Designing a minibinder against C-C motif chemokine 27a

Our target was C-C motif chemokine 27a from Syngnathinae, with this sequence: MDLKVTAVTLCLCALAFHSTEGGFPKCCVKTRDSVPRFKLMMVRKWHMQESSGPCDINAFVLYVAGRRKPICAHPKVRIHLKQVRRQIMQMKRRKSAEMQ

Our starting design was this minibinder: SPALAYIRLYRRETERDIREVRRMEKMSRRMRRKLLRELRRLLRMLRRYRREVERLEREGEGEEEIARIQYKAFLDWSIVAVYVEDKIEQYRNN

Every structure and binding effect that follows was computed, and none was measured.

The first round combined Leu9Phe and Glu38Ile in the binder. Leu9, on helix 1, rested against the target's Ala65 and Gly66, while Glu38, on helix 2, formed a salt bridge with its Lys92. The predicted binding outlook was strongly negative. No reliable complex emerged, so we could not tell whether the bulkier ring, the lost charge or both were responsible. The starting design remained the baseline.

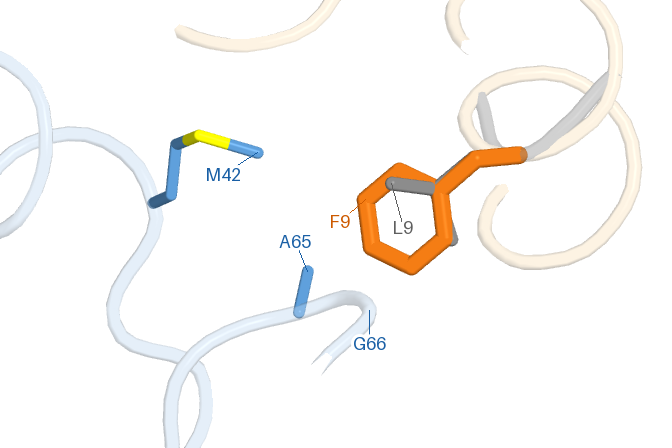
Leu9Phe is overlaid on the earlier pose, with the old side chain gray, the new one orange, and target residues Met42, Ala65 and Gly66 blue. These views use one predicted model apiece and draw its polar contacts as dashes; only those that persist from model to model count as bonds in the text.

Round two paired Glu13Met with Asp76Ala. Glu13, on helix 1, bridged to the target's Arg44 and touched its Ala65, and Asp76, on helix 3, bridged to its Lys95. The pair was predicted to be sharply affinity-reducing. The binder could not be placed with confidence, perhaps because two acids facing positive charges had gone at once.

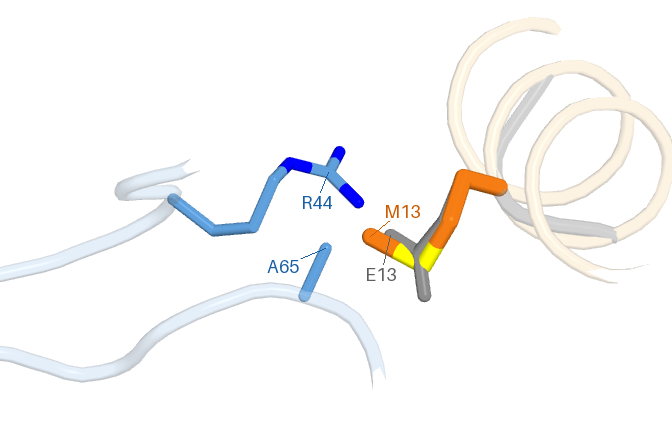
Glu13Met is overlaid on the earlier pose beside target Arg44 and Ala65.

Round three tried Ser78Ala on helix 3, where the serine only grazed the target's Met41 and Ile88. For this variant, modelled binding deteriorated greatly. There was no dependable pose, and those faint contacts did not explain the loss.

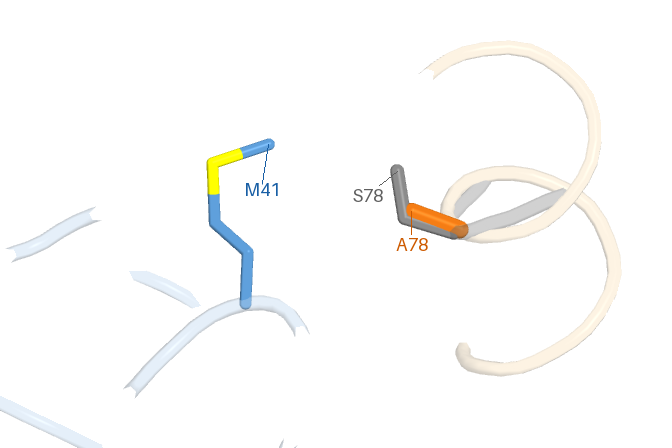
Ser78Ala appears on the earlier pose near target Met41.

Round four brought Arg41Lys on helix 2 and Tyr83Asp on helix 3. The arginine had leaned on the target's Met99, and the tyrosine on its Met89 and Lys92. Judged against the baseline, the predicted hold was far firmer, and both substitutions were carried forward. Lys41 made no lasting contact, but Asp83 stayed against Met89 and formed a salt bridge with Lys92. The binder's Trp77 also took over from Glu13 in packing against target Arg44. The new charge pair was a plausible cause, although this round alone could not separate the substitutions.

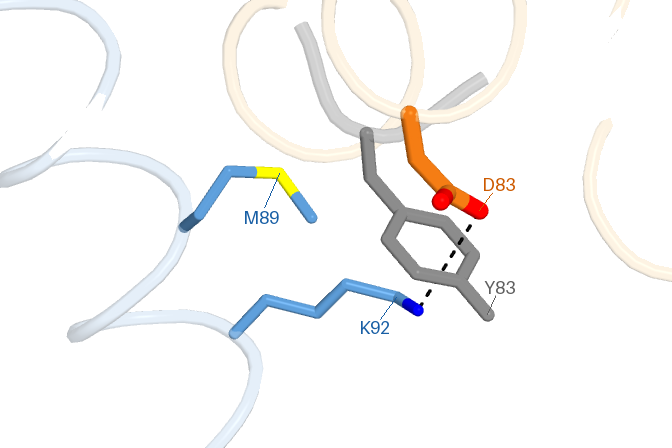
Tyr83Asp is shown with target Met89 and Lys92.

Round five made the reversal Asp83Tyr, replacing the acid that met the target's Met89 and Lys92 while keeping the binder's Lys41. The computed outlook for binding was strongly negative, with no trustworthy pose. Lys41 was therefore not enough on its own. In this background the aspartate mattered, probably through its charge, and it stayed.

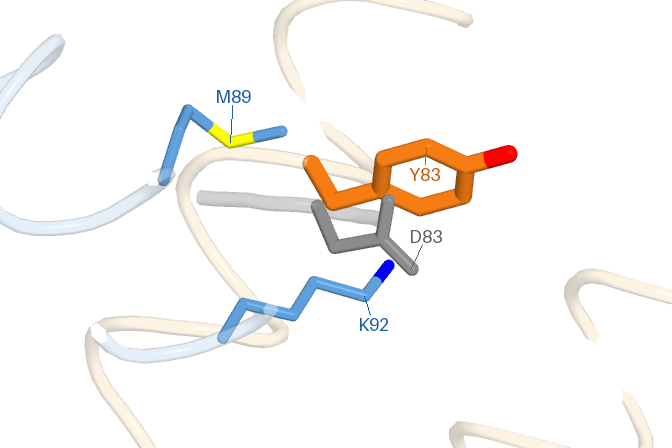
Asp83Tyr is shown with target Met89 and Lys92.

Round six tested Phe74Trp on helix 3, where the phenylalanine nestled among the target's Phe38, Met41 and Met42. The prediction marked it as heavily affinity-reducing. The tryptophan touched target Met41 and Ile88 and hydrogen-bonded to the Met41 backbone, but left Phe38 and Met42. Elsewhere, the binder's Tyr10 and Ser78 gained packing, Ile79 and Glu85 lost some, and Asp83 lost its salt bridge. The larger ring seemed to disturb the fit more than a hydrogen bond could repay.

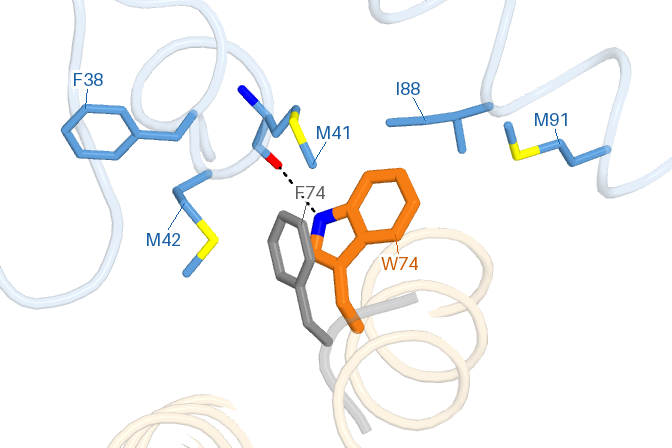
Phe74Trp is drawn among target Phe38, Met41, Met42, Ile88 and Met91.

In round seven, Asp86Ala removed a helix 3 acid that paired with the target's Arg85. Predicted binding fell steeply, and no convincing complex formed. Since this substitution came alone, it suggested that the salt bridge helped to anchor the binder.

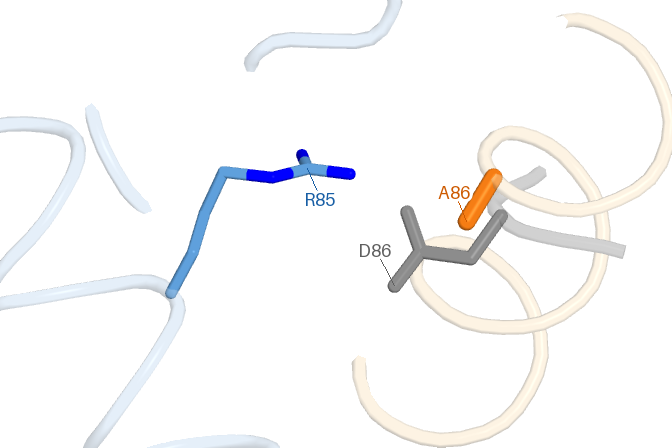
Asp86Ala is shown beside target Arg85.

Round eight applied Ser78Ala to the baseline carrying Lys41 and Asp83, where the serine still brushed the target's Met41 and Ile88. The modelled hold was firmer, and the variant became the baseline. Alanine made the same light contacts, while the binder's Glu85 lost a salt bridge to target Arg44, so the contacts did not explain the gain. Alanine generally suits helices better than serine, but the opposite result in round three showed that any benefit depended on the surrounding sequence.

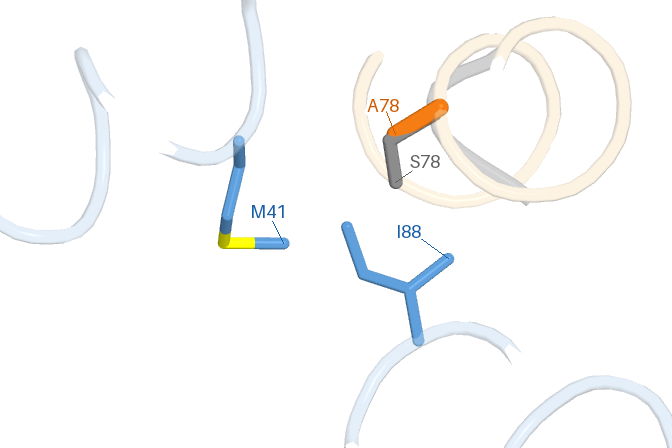
Ser78Ala is shown with target Met41 and Ile88.

Round nine combined Leu75Ile and Asp83Tyr on helix 3. Leu75 skimmed the target's Met41 and Met91, while Asp83 lay against its Met89 and bridged to its Lys92. The binding outlook was predicted to be negative, and the baseline stood. Ile75 remained peripheral, and Tyr83 kept the packing without the salt bridge. The binder's Glu85 regained its bridge to target Arg44, but Trp77 lost contact with that arginine and Asp86 lost its bridge to target Arg85. Weaker charge pairing overall may have been the cost.

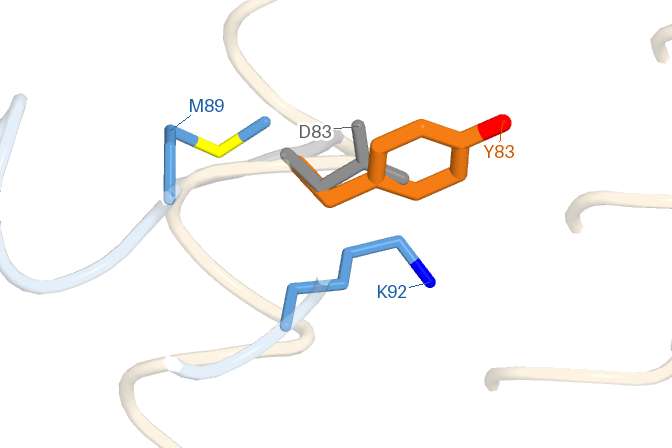
Asp83Tyr is drawn next to target Met89 and Lys92.

Round ten changed two neighbours on helix 3, with Trp77Phe and Ala78Asn. The tryptophan spanned the target's Met42, Arg44 and Ala65, and the alanine just reached its Met41 and Ile88. Together they were computed to be severely affinity-reducing, leaving no credible pose. The smaller ring may have covered too little, or the larger, polar asparagine may have fitted poorly.

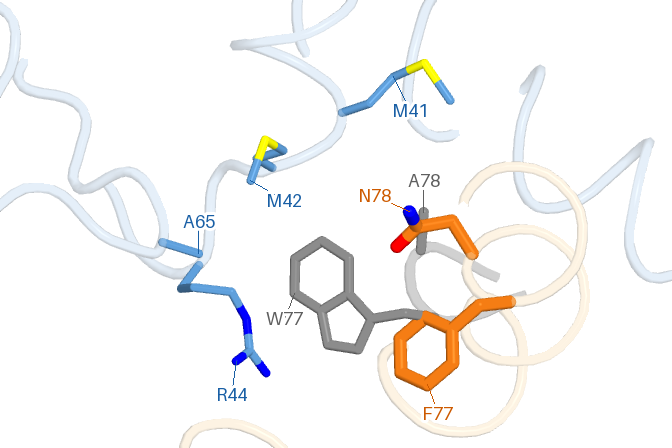
Trp77Phe and Ala78Asn are overlaid on the earlier pose with target Met41, Met42, Arg44 and Ala65.

Round eleven introduced Tyr10Phe on helix 1 with Ile79Asp and Glu85Phe on helix 3. Ile79 sat against the target's Ile88, Met91 and Lys92, whereas Tyr10 only grazed its Met42, and Glu85 its Arg44, Lys45 and Arg85. Binding was expected to deteriorate greatly, and the binder found no reliable position. Putting a charge into the largely nonpolar surroundings of Ile79 was a likely cause, though it was never tested alone.

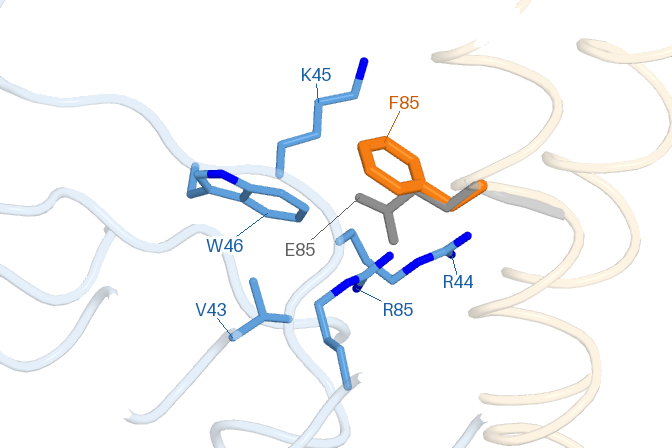
Glu85Phe appears on the earlier pose with target Val43, Arg44, Lys45, Trp46 and Arg85.

Round twelve combined Leu9Gly, Phe74Glu and Ala81Glu. Leu9 met the target's Ala65 and Gly66, Phe74 met its Met41 and Met42, and Ala81, on helix 3, lightly touched its Arg44. Compared with the baseline, the predicted hold was far looser. Without a dependable structure, we could only suspect that stripping away two hydrophobic side chains outweighed any attraction from the added acids.

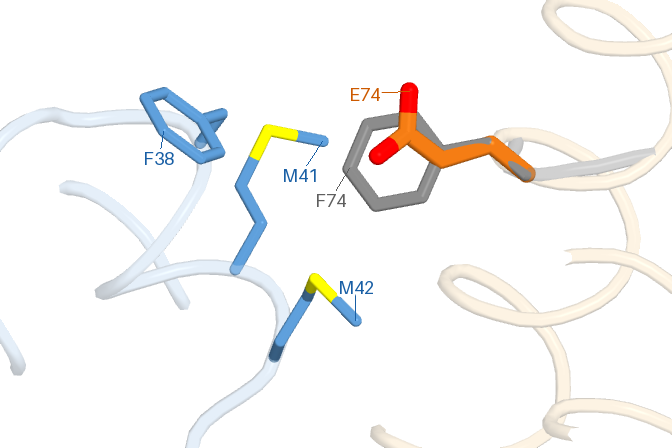
Phe74Glu is overlaid on the earlier pose beside target Phe38, Met41 and Met42.

Round thirteen joined Leu75Ile, Asp83Tyr and Glu85Asp. Leu75 brushed the target's Met41 and Met91, Asp83 touched its Met89 and bridged to its Lys92, and Glu85 hovered near its Arg44, Lys45 and Arg85. The computed binding outlook was positive, and all three entered the baseline. Ile75 changed little and Tyr83 packed without a salt bridge, but Asp85 now bridged to both arginines. This variant differed from that of round nine only by Glu85Asp, which isolated its benefit in this background. The shorter acid probably held its charge better between the two partners.

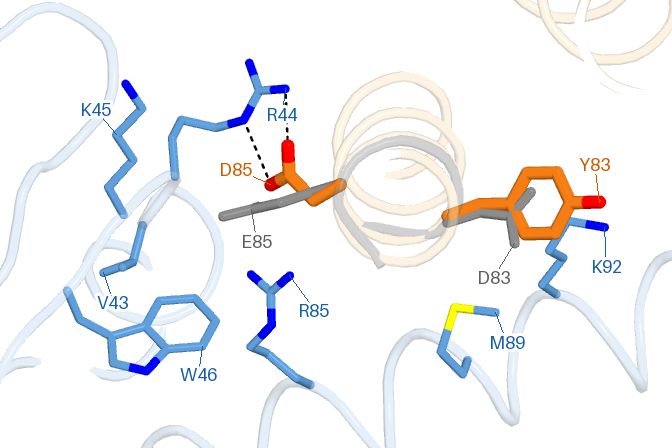
Glu85Asp and Asp83Tyr are shown with target residues including Arg44, Arg85, Met89 and Lys92.

Round fourteen tried Asp17Glu, Tyr83Asp and Asp85Trp. Asp17, on helix 1, paired with the target's Arg44, Tyr83 lay on its Met89 and Lys92, and Asp85 linked its Arg44 and Arg85. The set was predicted to be affinity-reducing. Asp83 bridged to Lys92, and Trp85 spread over target Met42, Val43, Arg44 and Ala65. On helix 1, however, Glu17 had no stable partner, Leu9 lost its packing and Glu13 lost its salt bridge. The new contacts apparently could not replace the acidic network around Arg44.

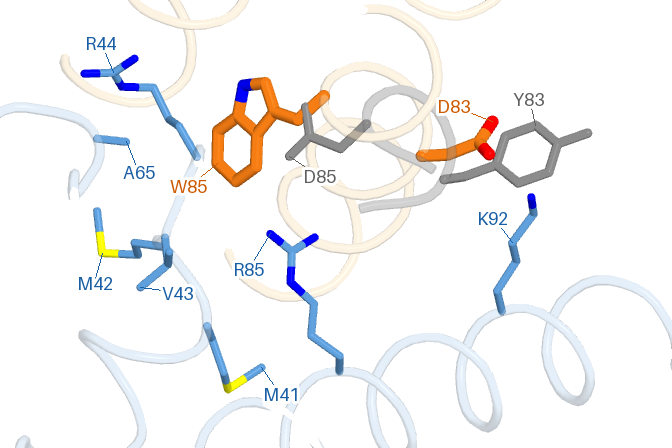
Asp85Trp and Tyr83Asp are drawn with target residues including Met42, Arg44, Ala65, Arg85 and Lys92.

Round fifteen made Val82Gln on helix 3, where the valine was tucked against the target's Arg85, Ile88 and Met89. Modelled binding worsened greatly. Glutamine kept the first two contacts and hydrogen-bonded to the Arg85 backbone, but both it and the binder's Tyr83 lost Met89, and Asp85 lost its bridge to Arg85. This spot seemed to prefer a compact, nonpolar side chain.

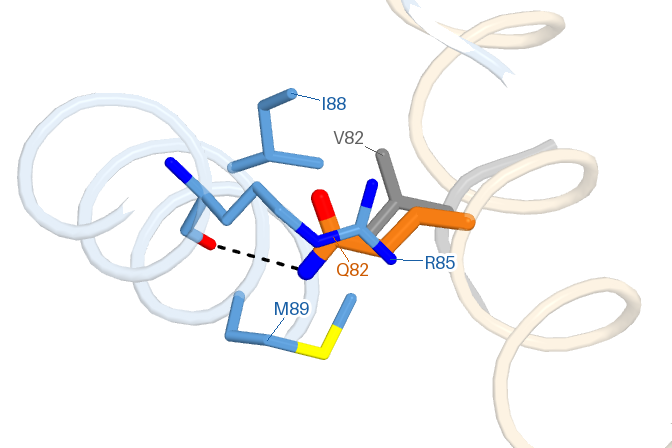
Val82Gln is shown with target Arg85, Ile88 and Met89.

Round sixteen paired Asp17Phe with Asp85Glu. Both aspartates bridged to the target's Arg44, and Asp85 also to its Arg85. Relative to the baseline, the computed hold was much looser. The binder took a different pose, with Phe17 against target Met42 and Glu85 bridging only to Arg44. The lost salt bridges may have helped to set its orientation.

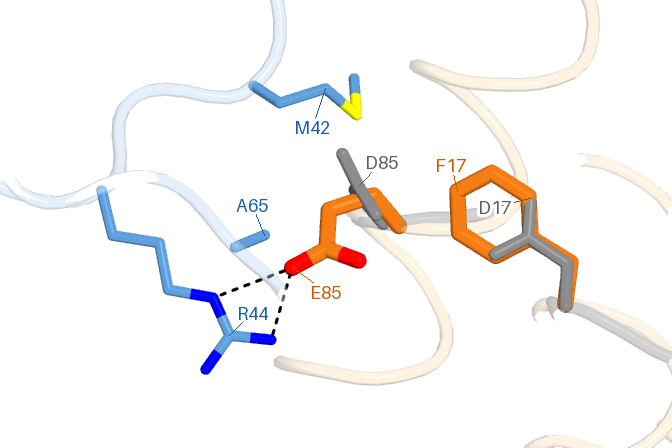
Asp85Glu and Asp17Phe appear near target Met42, Arg44 and Ala65, with the old binder laid onto the new pose.

Round seventeen combined Asp17Gln, at the salt bridge to the target's Arg44, with Val82Glu, at the contact with its Arg85, Ile88 and Met89. The predicted outlook for binding was strongly negative, and no reliable pose remained. Losing a charge pair and placing an acid against nonpolar side chains could each have contributed.

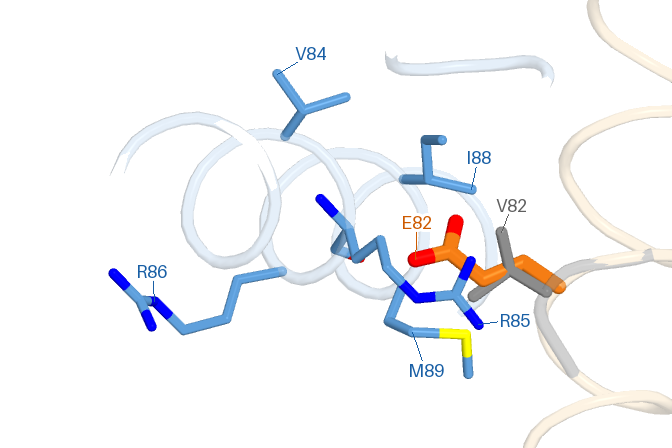
Val82Glu is overlaid on the earlier pose with target residues including Arg85, Ile88 and Met89.

The best design overall came from round thirteen and differed from the start by Arg41Lys, Leu75Ile, Ser78Ala and Glu85Asp. It was predicted to bind far better than the start, through a confidently modelled interface. Its sequence was: SPALAYIRLYRRETERDIREVRRMEKMSRRMRRKLLRELRKLLRMLRRYRREVERLEREGEGEEEIARIQYKAFIDWAIVAVYVDDKIEQYRNN

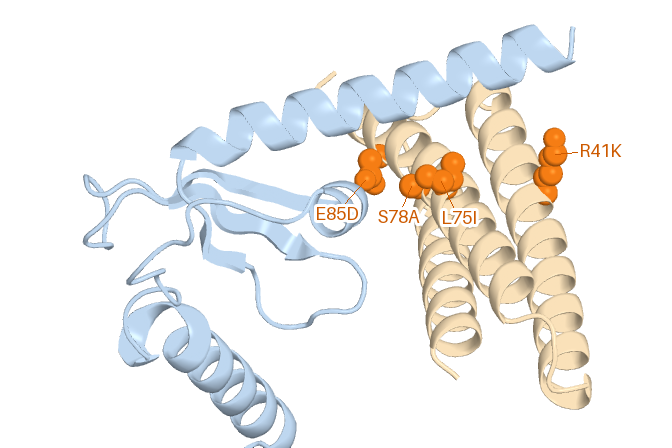
The final complex is shown with the target pale blue, the binder pale orange, and side chains that differ from the start as orange spheres.

So what did this target want from a binder? The predictions favored a hydrophobic face on helix 3. Phe74 and Trp77 supplied aromatic rings around the target's Met42, while Ile79 and Val82 supplied branched, nonpolar side chains around its Ile88. On helix 1, Leu9 covered the target's loop at Ala65 and Gly66.

Around that face, they favored acids opposite the target's positive charges: Glu13 and Asp17 for Arg44, Asp76 for Lys95, Asp86 for Arg85, and the short Asp85 between both arginines. Two binder positions depended on context. Position 83 did better as aspartate alongside Glu85, although tyrosine served alongside Asp85, and alanine at 78 helped only after other changes. The predictions argued against enlarging Phe74, putting polar side chains into the hydrophobic face, or removing the paired acids, though several of those warnings came from combined substitutions. Even a new hydrogen bond did not pay when packing and salt bridges were lost with it.